# Side-chain replacements in a minibinder for a bacterial UbiD family decarboxylase

Target, a bacterial UbiD family decarboxylase: MKLFQKLKETEDPVKRRALFVALLSGECEKTCGEMPIVVGGEALEIYTQGGYTTGDIDLKGPKDCMEGILKEWGFSKKGRLWFNPDLDIYIDWLGAELDEGPEAAKRTNTVVLDKDLTIRIISVEDLIIDRLNAAKWWKDTDSLMWAEVLVRVKEATGQEIDVEYLRKRATQEGLEELLQKVLKDR

Starting binder: MSLIEKIVERTKELVKFAREAIKSGKYEIFFAAFPDENKSPVLIKDKEDGKIYLVGSDIPKKR

Here is the predicted structure of the unmutated complex.
């Protein structure tokens, strides 16, 4: 398809994954009025612009709409994983909505890559919680470091982190000790 | 210097350069992470529409 010519010409995998997400998001919005939400490692990759990199594109969003588009686009499915090895794109569909509920959905950000190429992405605060969950429940020690990176980088930009919201979410998820370690001196 | 401290110090440098470039007041700096030594992408937020844009991948090293 002409749609994928630009993807095939984009050699940088970070840029290619972001471009693909934007293309999928545009088609989802056109087809069913909703955009998927980038979460997890792909969100971290986008915010850090490749300081962190991922193998999969972690998404939340409208299942039937997204799967219909991916099937039409020639992706194969194995479990919840959709993949197209010719494009080198792998998608992990993680659910219809953010686990954190409607507050998290209101906090999502819109990233504009180019004209008509936009991505809906989990908030920095909810991504911090996501990384703390990975550190605690999946024993992923790098995730604790990346949660601290998100906090410190955000503060260094002069933007405030919503600490009250983070503490609320940490209490709900049993992450108070890990959050305190990450927020120390704050 | 730890990896986190190195990243944070780079962010502070990127913030300085970005603020000089976006003096219009229309934008605010949203996020500025360090992907490699020769690239310095900055995410900025348009205060009117609330959307985030990527600007600059190379910041001049000699100013």
């Amino acid at each position: 398809m002409k749609l994928f010519q630009k993807l095939k010409e984009t050699e940088d995998p970070v840029k290619r994954r972001a471009l693909f997400v934007a293309l999928l998001s545009g088609e989802c919005e056109k087809t069913c009025g909703e955009m998927p939400i980038v979460v997890g490692g792909e969100a971290l990759e986008i915010y850090t612009q490749g300081g962190y990199t991922t193998g999969d594109i972690d998404l939340k969003g409208p299942k039937d709409c997204m799967e219909g588009i991916l099937k039409e686009w020639g992706f194969s499915k194995k479990g919840r994983l959709w993949f197209n090895p010719d494009l080198d794109i792998y998608i992990d569909w993680l659910g219809a909505e953010l686990d954190e509920g409607p507050e998290a959905a209101k906090r999502t950000n819109t990233v504009v890559l180019d004209k008509d190429l936009t991505i809906r992405i989990i908030s920095v605060e909810d991504l911090i919680i996501d990384r703390l969950n990975a550190a605690k429940w999946w024993k992923d020690t790098d995730s604790l470091m990346w949660a601290e990176v998100l906090v410190r980088v955000k503060e260094a930009t002069g933007q405030e982190i919503d600490v009250e919201y983070l503490r609320k979410r940490a209490t709900q998820e049993g992450l108070e000790e890990l959050l305190q370690k990450v927020l120390k001196d704050r | 210097m730890s990896l986190i401290e190195k990243i944070v110090e780079r962010t502070k440098e990127l913030v300085k350069f970005a603020r000089e470039a976006i003096k219009s007041g229309k934008y605010e700096i949203f996020f500025a992470a360090f992907p490699d030594e020769n690239k310095s992408p900055v995410l900025i937020k348009d205060k009117e529409d609330g959307k985030i844009y990527l600007v600059g991948s190379d910041i001049p090293k000699k100013r």

All structures here were modeled rather than measured, so every effect on binding is a prediction.

## 1. F31W

F31W was expected to be a much weaker binder than the starting design, the initial parent. In the binder's first strand, Phe31 had nestled among target Tyr47, Val124, Leu150, Val153 and Lys154. With tryptophan no reliable complex emerged, perhaps because this largely nonpolar pocket could not readily accept a larger ring.

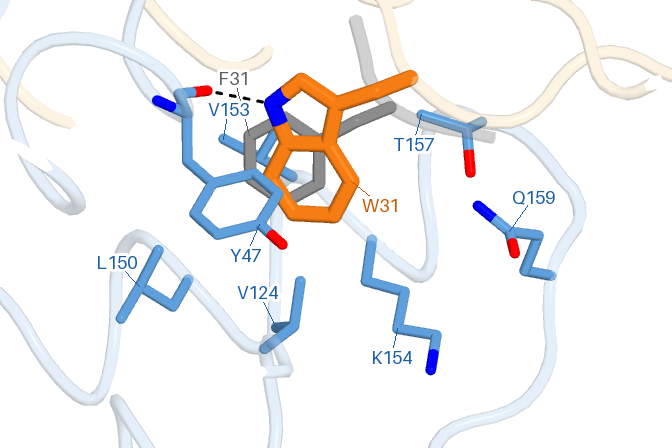
F31W near target Tyr47, Val124, Leu150, Val153 and Lys154, with the old side chain gray, the new one orange and target residues blue. Only one of the repeated predictions is pictured each time, with dashes for its possible hydrogen bonds; the text goes by what most predictions agree on, which may be fewer bonds.

## 2. F30D/P35E

Predicted affinity fell sharply with F30D/P35E. Binder Phe30 had rested against target Tyr47 and Val124, while loop residue Pro35 only grazed the target. The candidate had no dependable binding mode. Placing a carboxylate on a nonpolar patch was a plausible cause, but the two replacements were not separated.

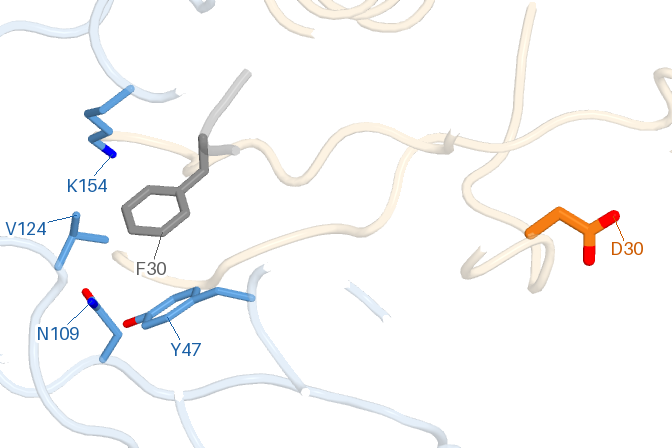
F30D, overlaid on the parent's pose, with target Tyr47, Asn109, Val124 and Lys154.

## 3. E28R

E28R left predicted affinity essentially unchanged. Glu28, in the binder's first strand, had merely brushed target Gln159, whereas arginine lay against it and formed a hydrogen bond. That bond may only have repaid the cost of displacing water. The parent was kept.

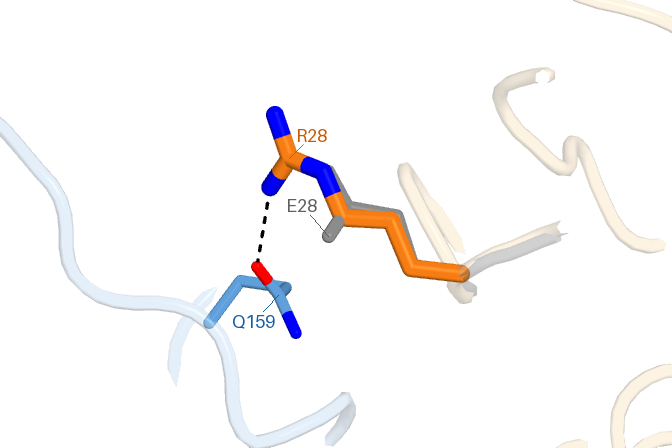
E28R beside target Gln159.

## 4. R19N/I29T

R19N/I29T ranked lower than the parent. In the binder's helix, Asn19 lost Arg19's faint contact with target Thr157 and Gly158. In the first strand, Thr29 still touched target Thr157 but lacked Ile29's backbone hydrogen bond to target Gln159. Either loss could have contributed.

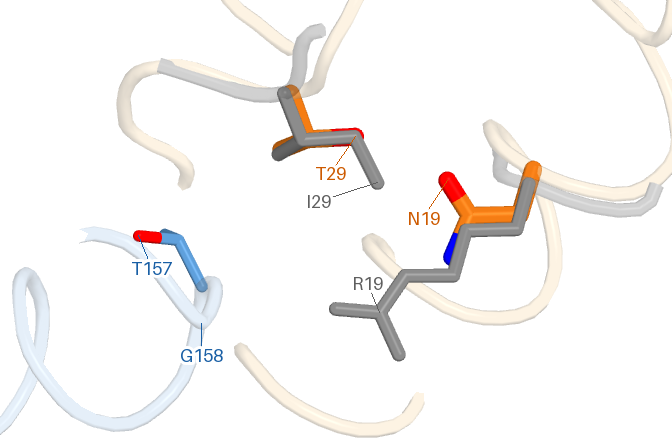
R19N/I29T near target Thr157 and Gly158.

## 5. L54E

L54E was expected to reduce affinity greatly. Leu54, in the binder's third strand, had leaned on target Gln49, and glutamate left the binder without a credible placement. Although glutamine is polar, the site apparently suited a hydrocarbon neighbor better than a charged one.

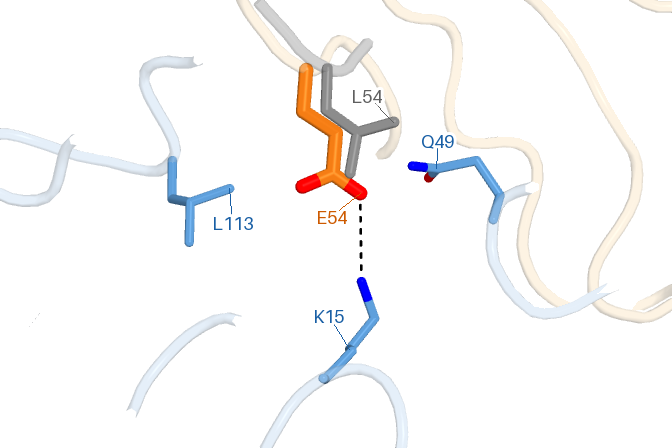
L54E with target Lys15, Gln49 and Leu113.

## 6. F31P

F31P ranked far lower than the parent. No convincing complex formed once binder Phe31 left its pocket between target Tyr47 and Val153. Proline is smaller and lacks a backbone NH, so it probably both underfilled the pocket and disturbed the strand.

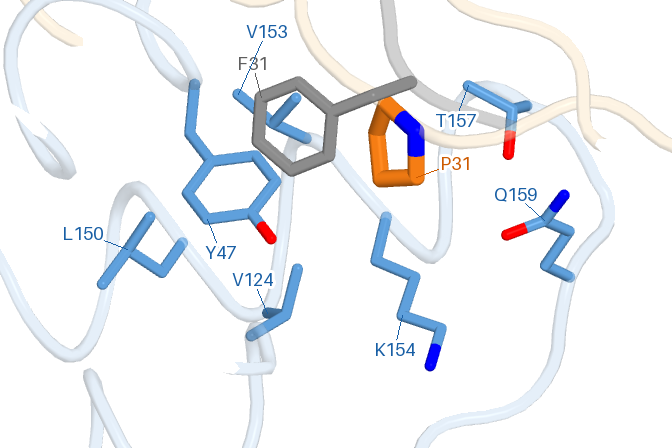
F31P among target Tyr47, Val124, Leu150, Val153 and Lys154.

## 7. P35F

Predicted affinity rose with P35F. In the binder's loop, Pro35 had only skimmed target residues Thr48 through Gly51, but phenylalanine settled against target Thr48, Gly51 and Trp146. The added nonpolar contact seemingly outweighed binder Phe31's lost contact with target Val124. This candidate became the parent.

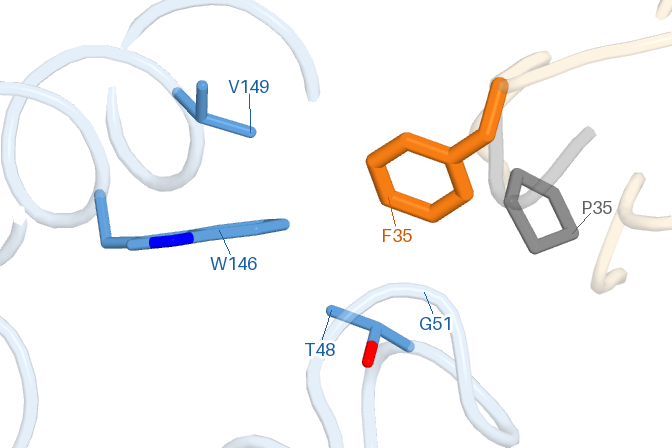
P35F with target Thr48, Gly51, Trp146 and Val149, the old binder overlaid on the new pose.

## 8. F30Y/A32L

F30Y/A32L was expected to be a far weaker binder. In the binder's first strand, Tyr30 stayed against target Tyr47 and Val124 and hydrogen-bonded to target Asn109, while Leu32 pressed on target Thr157, which Ala32 had hardly reached. These gains did not explain the decline. Binder Lys39 also approached target Lys15, suggesting some charge repulsion.

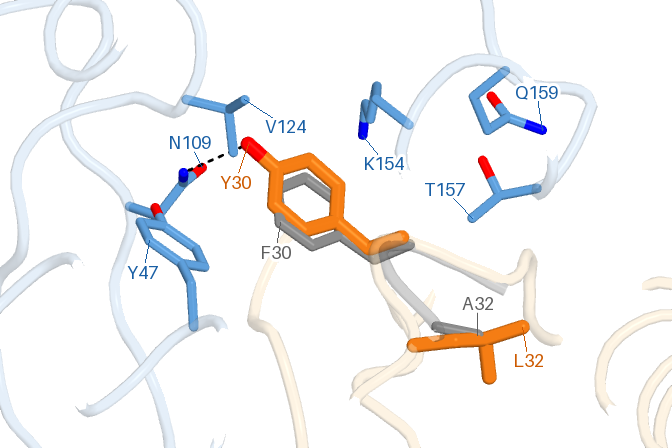
F30Y/A32L with target Tyr47, Asn109, Val124, Lys154 and Thr157.

## 9. F30K/Y53R

F30K/Y53R lowered predicted affinity. Binder Lys30 kept the backbone hydrogen bond to target Lys154 but lost the ring's contacts with target Tyr47, Asn109 and Val124. In the third strand, Arg53 touched target Val112 as Tyr53 had. The missing ring at position 30 was the likelier cause, although contacts also shifted elsewhere.

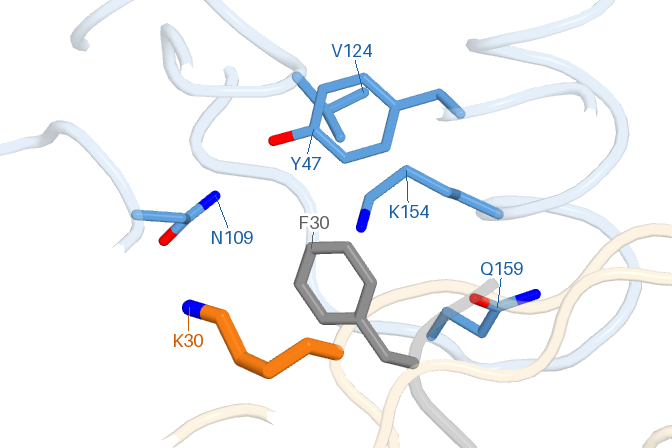
F30K near target Tyr47, Asn109, Val124 and Lys154.

## 10. F31H

With F31H, predicted affinity dropped steeply. The parent's Phe31 had touched target Tyr47, Leu150 and Val153, whereas histidine gave no trustworthy pose. Aromaticity alone was evidently insufficient, presumably because the smaller, polar ring suited these hydrophobic surroundings poorly.

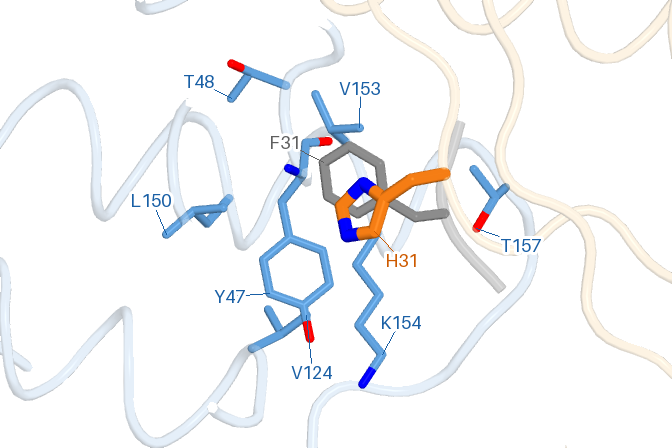
F31H among target Tyr47, Thr48, Leu150 and Val153.

## 11. V15A/F35N

V15A/F35N ranked well below the parent. In the binder's helix, Ala15 still touched target Thr157, as valine had. Binder Asn35 exchanged phenylalanine's contacts with target Thr48, Gly51 and Trp146 for a hydrogen bond to the backbone of target Gln49. That trade probably hurt, though the smaller residue at position 15 may have contributed.

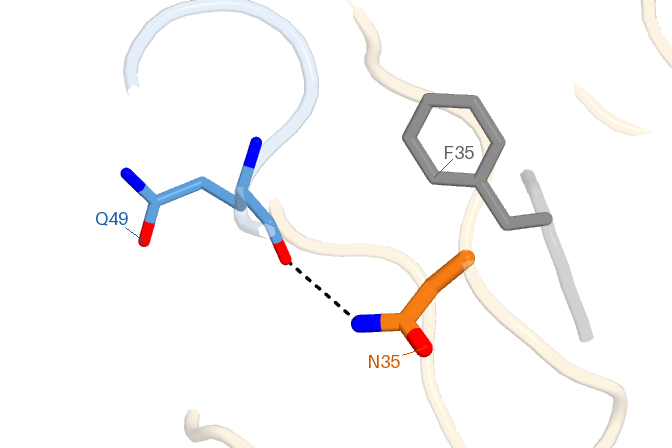
F35N beside target Gln49, the old binder overlaid on the new pose.

## 12. I4R

I4R was expected to reduce affinity severely. Ile4, early in the binder's helix, had covered target Met145, Glu148, Val149 and Arg152. Arginine formed a salt bridge with Glu148 but lost the other partners. An ion pair was apparently a poor substitute for nonpolar packing between the helices.

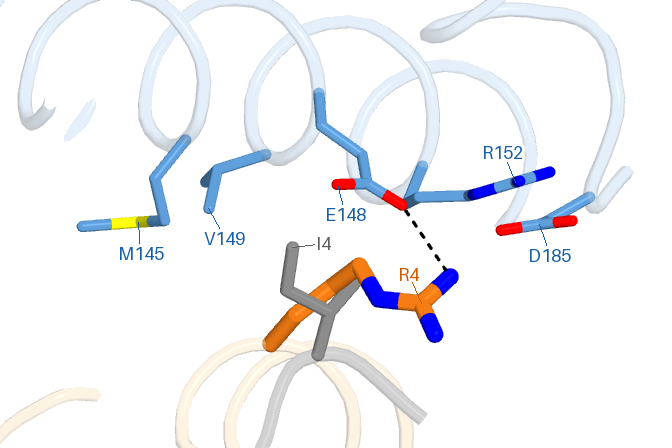
I4R with target Met145, Glu148, Val149 and Arg152.

## 13. V15Q

Predicted affinity fell markedly with V15Q. Binder Gln15 kept valine's contact with target Thr157 and added hydrogen bonds to the backbone of target Ala156 and Thr157. The contacts offered no clear explanation, though ordering and desolvating a flexible amide may have cost more than those bonds returned.

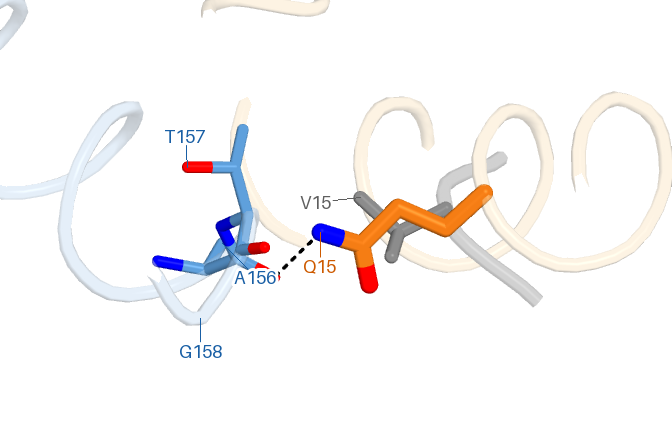
V15Q near target Ala156, Thr157 and Gly158.

## 14. I4V/F30Y

I4V/F30Y was expected to enhance affinity. Binder Val4 retained target Glu148 and Val149 while releasing Met145 and Arg152. Binder Tyr30 preserved phenylalanine's contacts, added packing against target Lys154 and hydrogen-bonded to target Asn109. Neither replacement was tested alone, so neither could take the credit, but the result cast suspicion on A32L in candidate 8. Both were carried into the new parent.

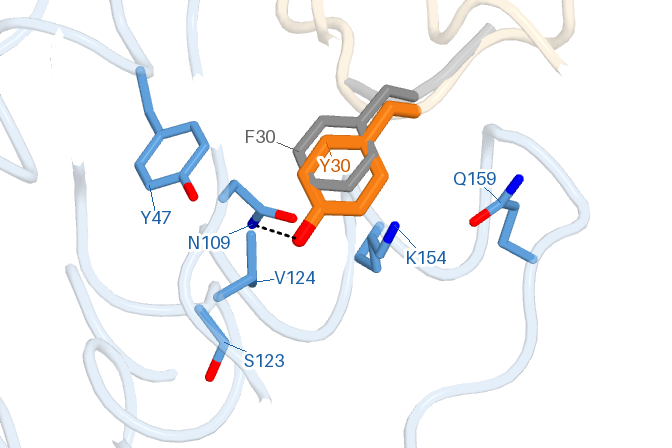
F30Y with target Tyr47, Asn109, Val124 and Lys154.

## 15. F31W

On this parent, F31W ranked far lower. Binder Trp31 lost Phe31's contact with target Thr48, reached target Val124 and Lys154, and hydrogen-bonded to the backbone of target Tyr47. However, neighboring Tyr30 lost its contact with target Tyr47 and its backbone bond to target Lys154. The larger ring seemed to fit only at its neighbor's expense.

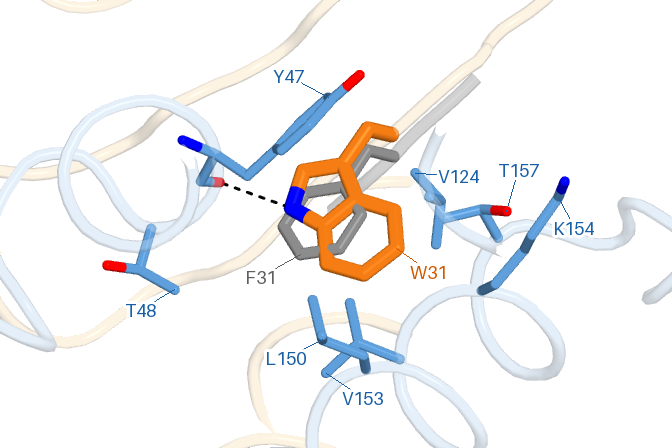
F31W among target Tyr47, Val124, Leu150, Val153 and Lys154.

## What the predictions favored

The best design was candidate 14, which carried I4V/F30Y/P35F and ranked far above the start, with a confidently modeled interface.

Final binder: MSLVEKIVERTKELVKFAREAIKSGKYEIYFAAFFDENKSPVLIKDKEDGKIYLVGSDIPKKR

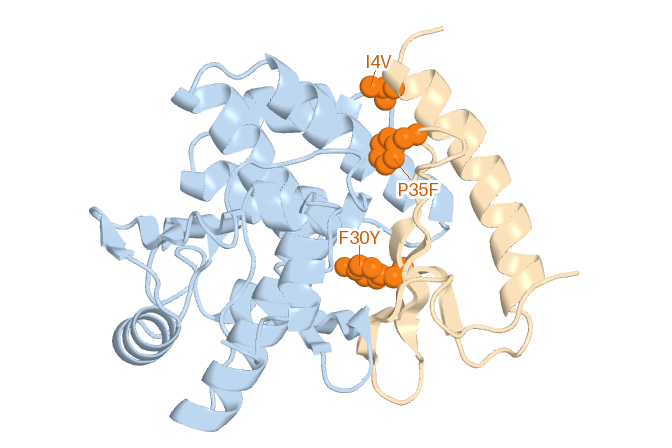
The final complex, with the target pale blue, the binder pale orange and side chains that differ from the start as orange spheres.

The predictions favored a cluster of aromatic binder residues. Position 31 needed phenylalanine against target Tyr47, Leu150 and Val153, and tryptophan, histidine and proline all fared badly. Position 30 suited phenylalanine or tyrosine beside target Tyr47 and Val124, with tyrosine also bonding to Asn109. Phenylalanine at position 35, reaching target Trp146, was the only replacement that raised predicted affinity when tried alone.

Around this cluster, the models favored compact, branched nonpolar residues at binder positions 4 and 15, facing the target helix, and leucine at 54. Binder Ile52, never varied, paired its backbone with target Thr110 and Val112.

The predictions argued against charges at binder positions 4 and 54, glutamine at 15 and, less certainly, charges at 30 or extra bulk at 32. A new hydrogen bond or salt bridge did not by itself signal a better design, especially where it displaced nonpolar packing.